# A minibinder for a winged helix-turn-helix regulator

The starting design is a 94-residue helical minibinder, modeled against a winged helix-turn-helix transcriptional regulator from Bacillota. The structures and binding effects described here may be plausible, but all are computed and none is measured.

Target sequence: MIQSGDFCREITALTDALLHLCQRKEKHLLKHAGITSVELRALQAVEEKRQTMRELAQHLGLSPSRVTRVVDSLSRKNLIKREDCPEDRRLCPVVLTPQGLECLKLGEEVLYRFQEQATSCLAEGEKQEVLSVLRRFVKAMEKGMAGE

Starting design: GLEAIIDAAFDKYADRLAKKVTPEEIEKLKEVIKKLAAKIPPEYREDFVEIAINIFLAMMPAPGDPGADFDKQLKKFEKTIEENREDIVEIIKQ

The binder meets the target mainly through its third and fourth helices. On helix 3, D47 and E50 form salt bridges with target K31, I51 lies against target L30 and K31, and N54 hydrogen-bonds to the K31 backbone. Further along, I55 touches target G34 and M59 rests on target K77.

On helix 4, Q73 and K76 hydrogen-bond to target N78, E83 pairs with target R76, and I91 sits against target E26, K27 and L30. From helix 1, binder K20 reaches target E102.

Each variant is compared with the parent sequence, meaning the best design up to that point.

## The N78 loop and the R76 patch

The Q73L variant's engagement with the target likely fades. Binder Q73 hydrogen-bonds to target N78, whereas leucine has no polar group to offer and only grazes it. Binder K76 gains a contact with target R76, but this apparently does not make up for placing a hydrocarbon beside a polar amide. The starting design remains the parent.

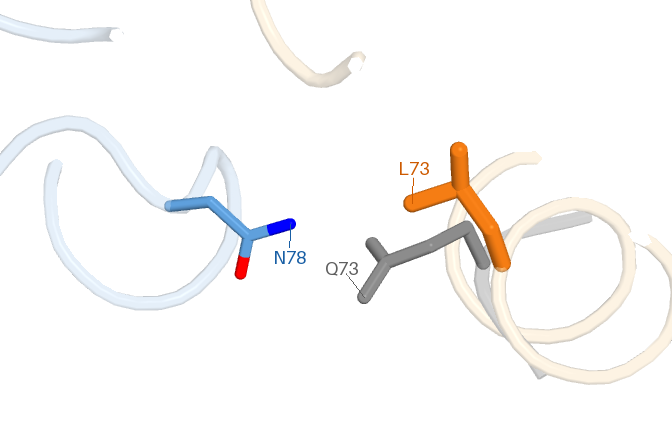
Q73L beside target N78, with the old side chain in gray, the new one in orange and the target in blue. The close-ups each come from a single predicted structure, whose polar contacts are dashed; the description keeps to bonds found in a majority of the models.

The variant combining A58G, M60R and N84E is predicted to engage the target more strongly than the parent does. Binder N84 has no steady partner, but glutamate forms a salt bridge with target R76 and a hydrogen bond with target S73, despite lying near the like-charged target E39. G58 loses alanine's faint contacts with target A33 and C103, and R60 only brushes target Q99, as methionine did.

Nearby, binder D87 gains a salt bridge with target R69, E83 trades its bridge to target R76 for simple contact, and Q73 lets go of target N78. A new acid facing an arginine is a plausible source of the gain, though the swaps cannot be separated. All three enter the parent sequence.

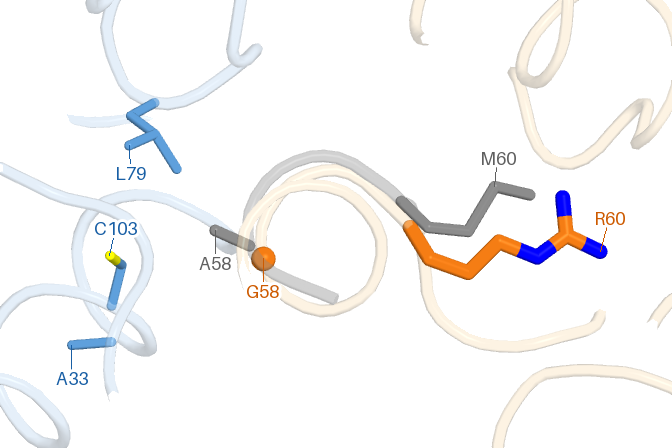
A58G and M60R, with target A33, L79 and C103.

## The target helix around L30 and K31

The modeled complex suggests that K20I with I91V loosens binding relative to the parent. Isoleucine at binder position 20 gives up the salt bridge to target E102 and finds no other partner. V91 still meets target E26, K27 and L30, with one carbon fewer than isoleucine. Either the lost charge pair or the smaller side chain could be responsible, and neither swap is kept.

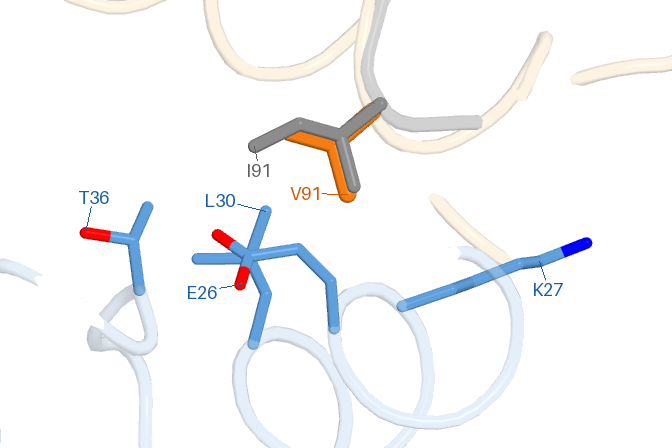
I91V among target E26, K27, L30 and T36.

Against the parent, E50R with R60Q and D87Y likely loses on binding by a wide margin. The variant cannot be placed reliably on the target, so its contacts are unknown. In the parent, binder E50 pairs with target K31 and D87 with target R69, while R60 contributes little contact. Removing two acids that face basic residues is a reasonable suspect, and the variant is dropped.

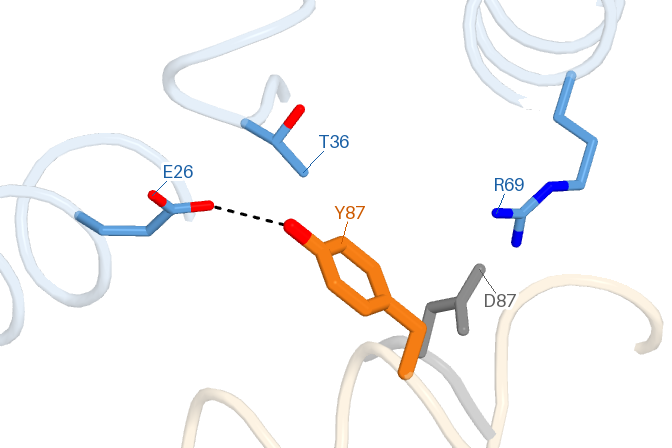
D87Y, with target E26, T36 and R69.

With I51F and N54H, engagement with the target likely fades sharply, and no dependable bound arrangement emerges. In the parent, binder I51 fits against target L30 and K31, while N54 bonds to the K31 backbone and touches target H32. Two rigid rings may be too bulky for such a close approach, although either alone could be at fault. The parent is unchanged.

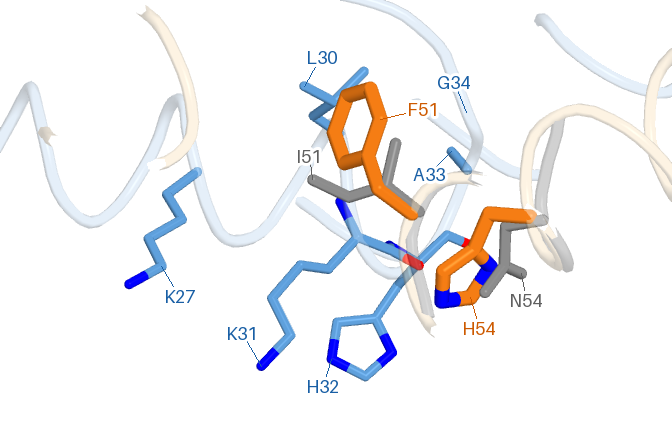
N54H and I51F overlaid on the parent's pose, with target K27 and L30 through G34.

The E50R variant is predicted to engage the target far less strongly than the parent does. Arginine still lies along target K31, but the glutamate's salt bridge gives way to two positive charges side by side. Since this swap stands alone, the reversed charge is the likely cause, and it could account for much of the loss in the earlier variant containing E50R. The parent keeps E50.

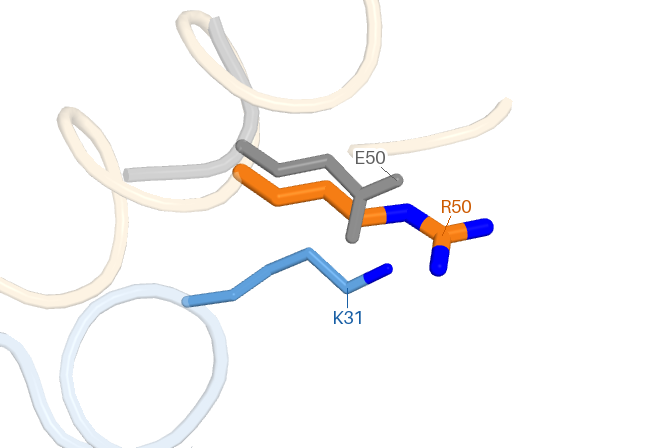
E50R next to target K31.

Modeling suggests that E50G loosens binding compared with the parent, and it too is discarded. Glycine loses the salt bridge and nearly all contact with target K31, and it is also a poor helix former. The predicted penalty is milder than for arginine, which fits the idea that losing an attraction costs less than replacing it with a repulsion.

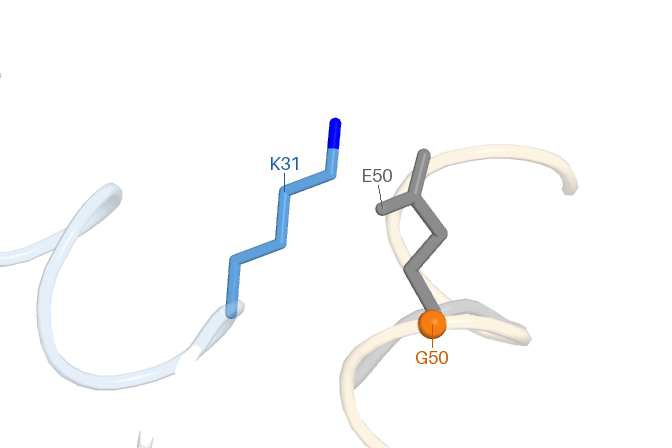
E50G next to target K31.

Set against the parent, I51L with I88V likely loses heavily on binding, with no trustworthy placement on the target. In the parent, binder I51 lies against target L30 and K31, and I88 lightly touches L30. Both swaps preserve hydrophobic character, but leucine moves a branch point and valine removes a carbon. Exact shape may therefore matter around target L30, or within the binder's own core. Both isoleucines stay.

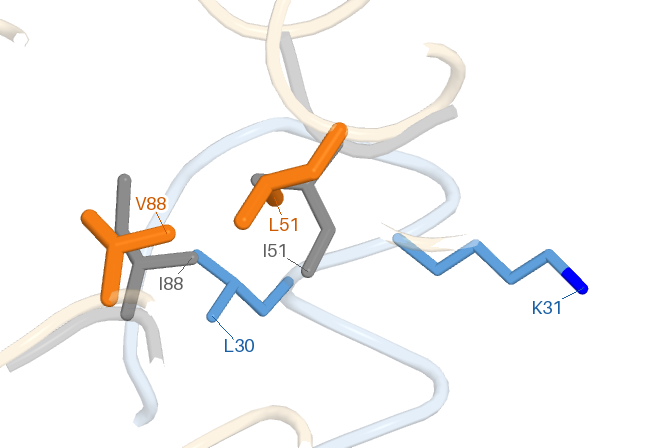
I51L and I88V, with target L30 and K31.

## Across the K31 and R76 sites

The engagement of the variant carrying E50Q and E84Y likely weakens. Binder Q50 keeps contact with target K31 but has no charge to pair with it. Y84 spreads over target R69, S73 and R76 and hydrogen-bonds to the S73 backbone, while giving up the salt bridge to R76. The extra surface apparently does not offset two lost charge pairs, so the parent stands.

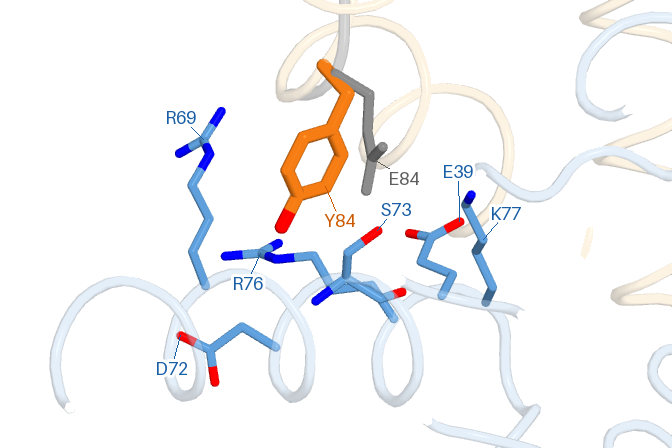
E84Y, with target E39, R69, D72, S73, R76 and K77.

The variant with I51Y, E84Y and Q94V is expected to engage the target much less strongly than the parent does, and its position on the target is uncertain. The swaps alter binder contacts with target L30 and K31, R76, and Q23, respectively. The previous variant could still be placed with Y84, so suspicion leans toward the large ring at position 51, though V94 is not cleared. None is carried forward.

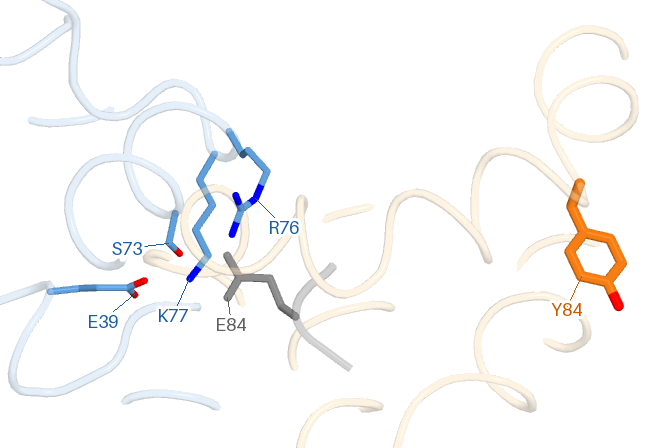
E84Y overlaid on the parent's pose, with target E39, S73, R76 and K77.

The modeled complex suggests that K12D, E50D and I55L together loosen binding greatly relative to the parent. Binder D50 retains the salt bridge to target K31, D12 loses a faint contact with target H32, and L55 touches target K77 instead of G34. Elsewhere, binder D87 loses its bridge to target R69, while E83 regains one to target R76.

These shifts do not readily explain so large a drop. Keeping an acid at position 50 is evidently no guarantee, and the variant is set aside.

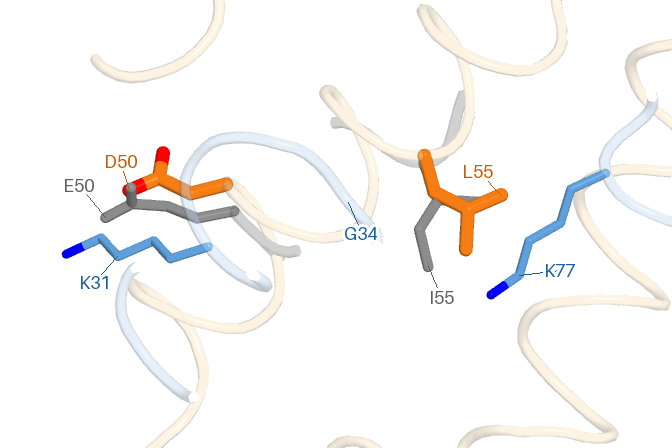
E50D and I55L, with target K31, G34 and K77.

Against the parent, Y13F with P61F and I91L likely loses a great deal of binding, and the model settles on no reliable complex. In the parent, binder Y13 skims target K31 and H32, P61 skims target Q99, and I91 sits against target E26, K27 and L30. Reshaping position 91 or removing a loop-stiffening proline could each do harm, but the cause is unresolved. The parent is retained.

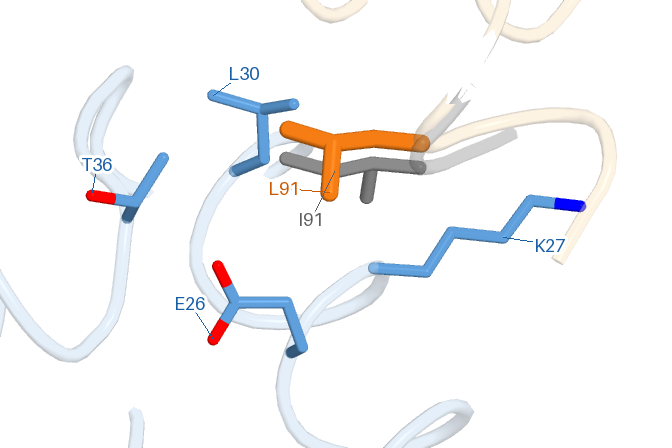
I91L among target E26, K27, L30 and T36.

With E50K and N54R, engagement with the target likely falls steeply, again leaving no credible bound structure. Both swaps put positive charge where the parent grips target K31, one replacing a salt bridge and the other a compact hydrogen bond to the backbone. Repulsion would be consistent with the E50R result. Neither swap is adopted.

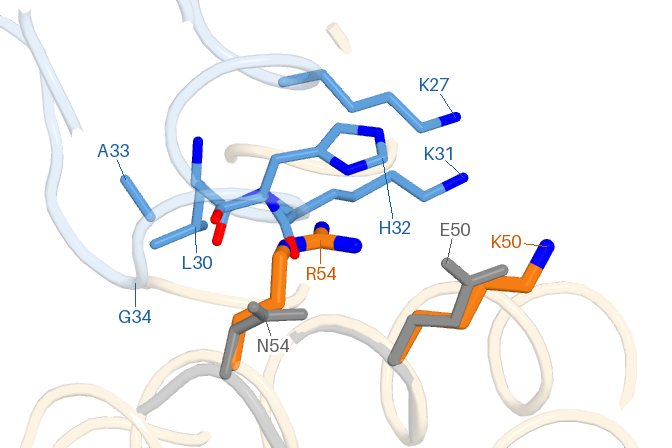
N54R and E50K overlaid on the parent's pose, with target K27 and L30 through G34.

## Contacts along the binder's fourth helix

The variant combining E84Q, I92A and Q94N is predicted to engage the target far less strongly than the parent does. Binder Q84 keeps the hydrogen bond to target S73 but loses the salt bridge to target R76, and E83 also loses touch with that arginine. A92 bonds through its backbone to target K27, and N94 still meets target Q23. The weakened hold on R76 is the most visible cost, though trimming I92 could also matter. The variant is dropped.

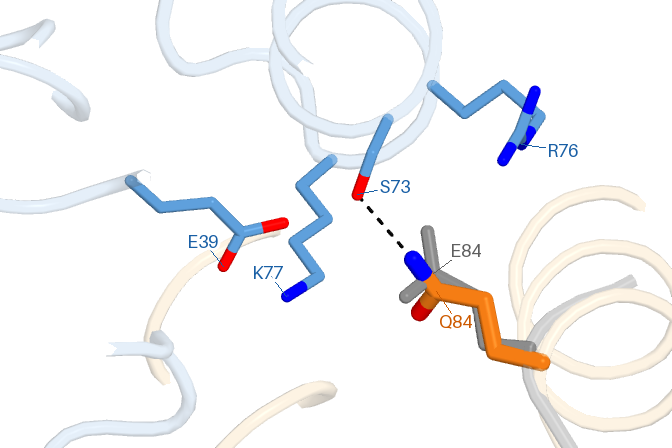
E84Q, with target E39, S73, R76 and K77.

The modeled complex suggests that T80F tightens binding relative to the parent. Binder T80 hydrogen-bonds to the backbone of target R76, whereas phenylalanine lies against both R76 and K77. Arginine and lysine have long hydrocarbon stems that suit an aromatic ring, so added nonpolar contact probably outweighs the lost bond.

The neighboring acids also adjust: binder E83 recovers its salt bridge to target R76, and E84 no longer sits close to target E39 or bonds to target S73. T80F joins the parent sequence.

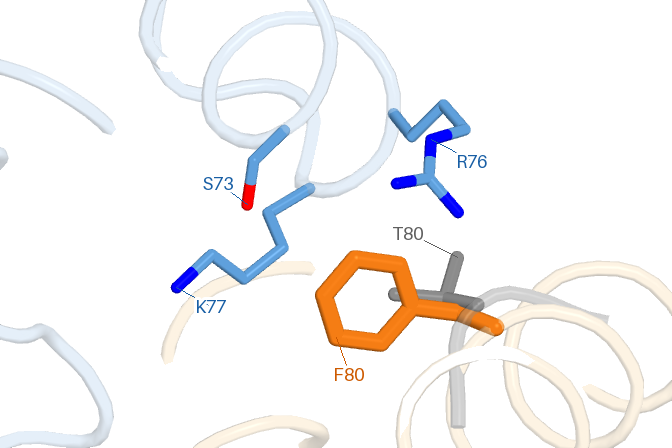
T80F, with target S73, R76 and K77.

Against this new parent, E31A with Q73D likely wins on binding. Binder position 31, on helix 2, makes no steady target contact with either side chain. Q73 has no steady partner in this parent, and aspartate restores the hydrogen bond to target N78. Binder M59 also gains a backbone hydrogen bond to target Q99, and F80 extends its contact to target S73.

A short hydrogen-bond acceptor seems to suit N78, in keeping with the Q73L result, but an indirect benefit from the helix-favoring alanine cannot be excluded. Both swaps are carried forward.

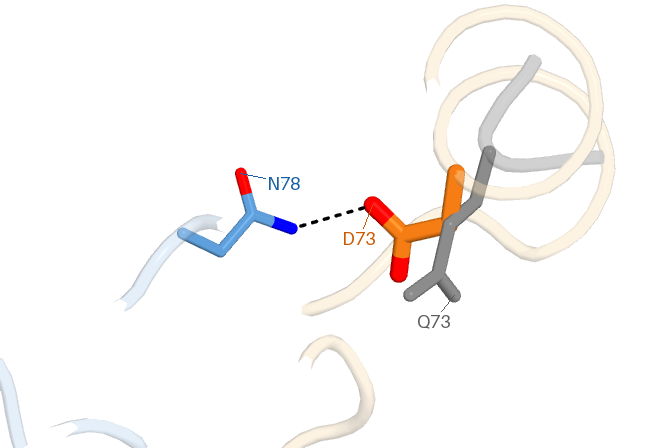
Q73D beside target N78.

## The binder's C-terminus and the K27–K31 stretch

The I92L variant's engagement with the target likely remains about steady. Leucine keeps the backbone hydrogen bond to target K27 and adds side-chain contact there, and binder Q94 gains a backbone bond to the same lysine. Meanwhile, binder D47 loses its salt bridge to K27, and I91 loses contact with target E26. The gains and losses appear to cancel, and the parent keeps I92.

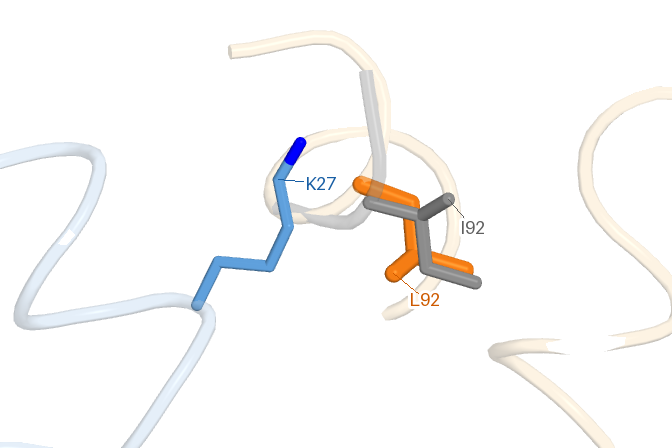
I92L next to target K27.

The variant with N54D and I92F is predicted to engage the target much less strongly than the parent does, and it cannot be positioned with any certainty. In the parent, binder N54 bonds to the backbone of target K31 and I92 bonds through its own backbone to target K27. Aspartate lacks asparagine's hydrogen-bond donor, which would matter if the partner is the K31 carbonyl. Phenylalanine might also crowd its surroundings. Neither swap is kept.

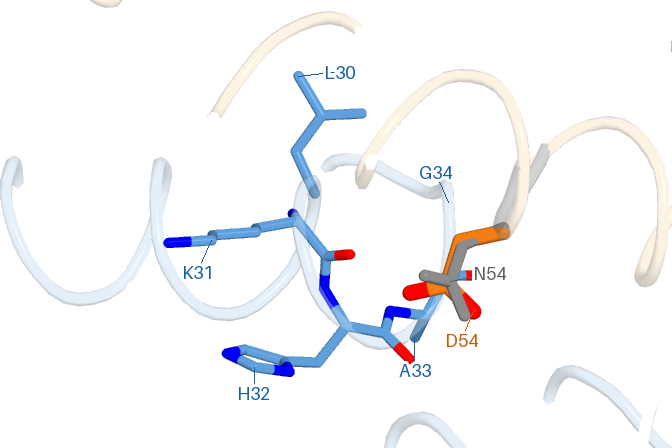
N54D overlaid on the parent's pose, with target L30 through G34.

## The resulting design

The best design overall carries E31A, A58G, M60R, Q73D, T80F and N84E. It is predicted to bind far better than the starting design, and its interface is modeled with confidence.

Final sequence: GLEAIIDAAFDKYADRLAKKVTPEEIEKLKAVIKKLAAKIPPEYREDFVEIAINIFLGMRPAPGDPGADFDKDLKKFEKFIEEEREDIVEIIKQ

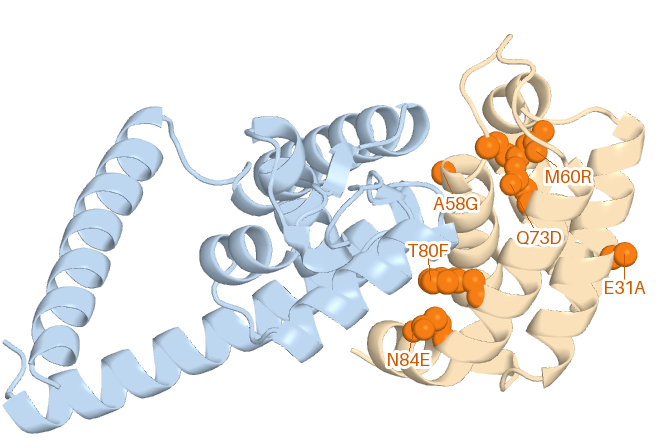
The whole final complex, with the target in pale blue, the binder in pale orange and the side chains that differ from the start as orange spheres.

## What the target wants from a binder

Around target K27, L30 and K31, the predictions favor the starting chemistry: acids at binder positions 47 and 50, isoleucines at 51 and 91, and asparagine at 54. The case for E50 is the most direct, since two single swaps test it. Every variant altering 51, 54 or 91 is predicted to bind less well, but each also carries other swaps. Position 92 appears to accept leucine as readily as isoleucine.

Around target R76 and K77, the predictions favor an aromatic ring at binder position 80, with glutamates at 83 and 84 to pair with the arginine. Only F80 is supported by a swap of its own. The favored design also offers polar partners to target N78 through D73 and K76, and retains K20 opposite target E102.

The predictions argue most clearly against positive charge facing target K31, and also against glycine at binder position 50 and leucine at 73. More tentatively, they disfavor bulky or reshaped side chains at 51 and 54, and removing the acid at 84.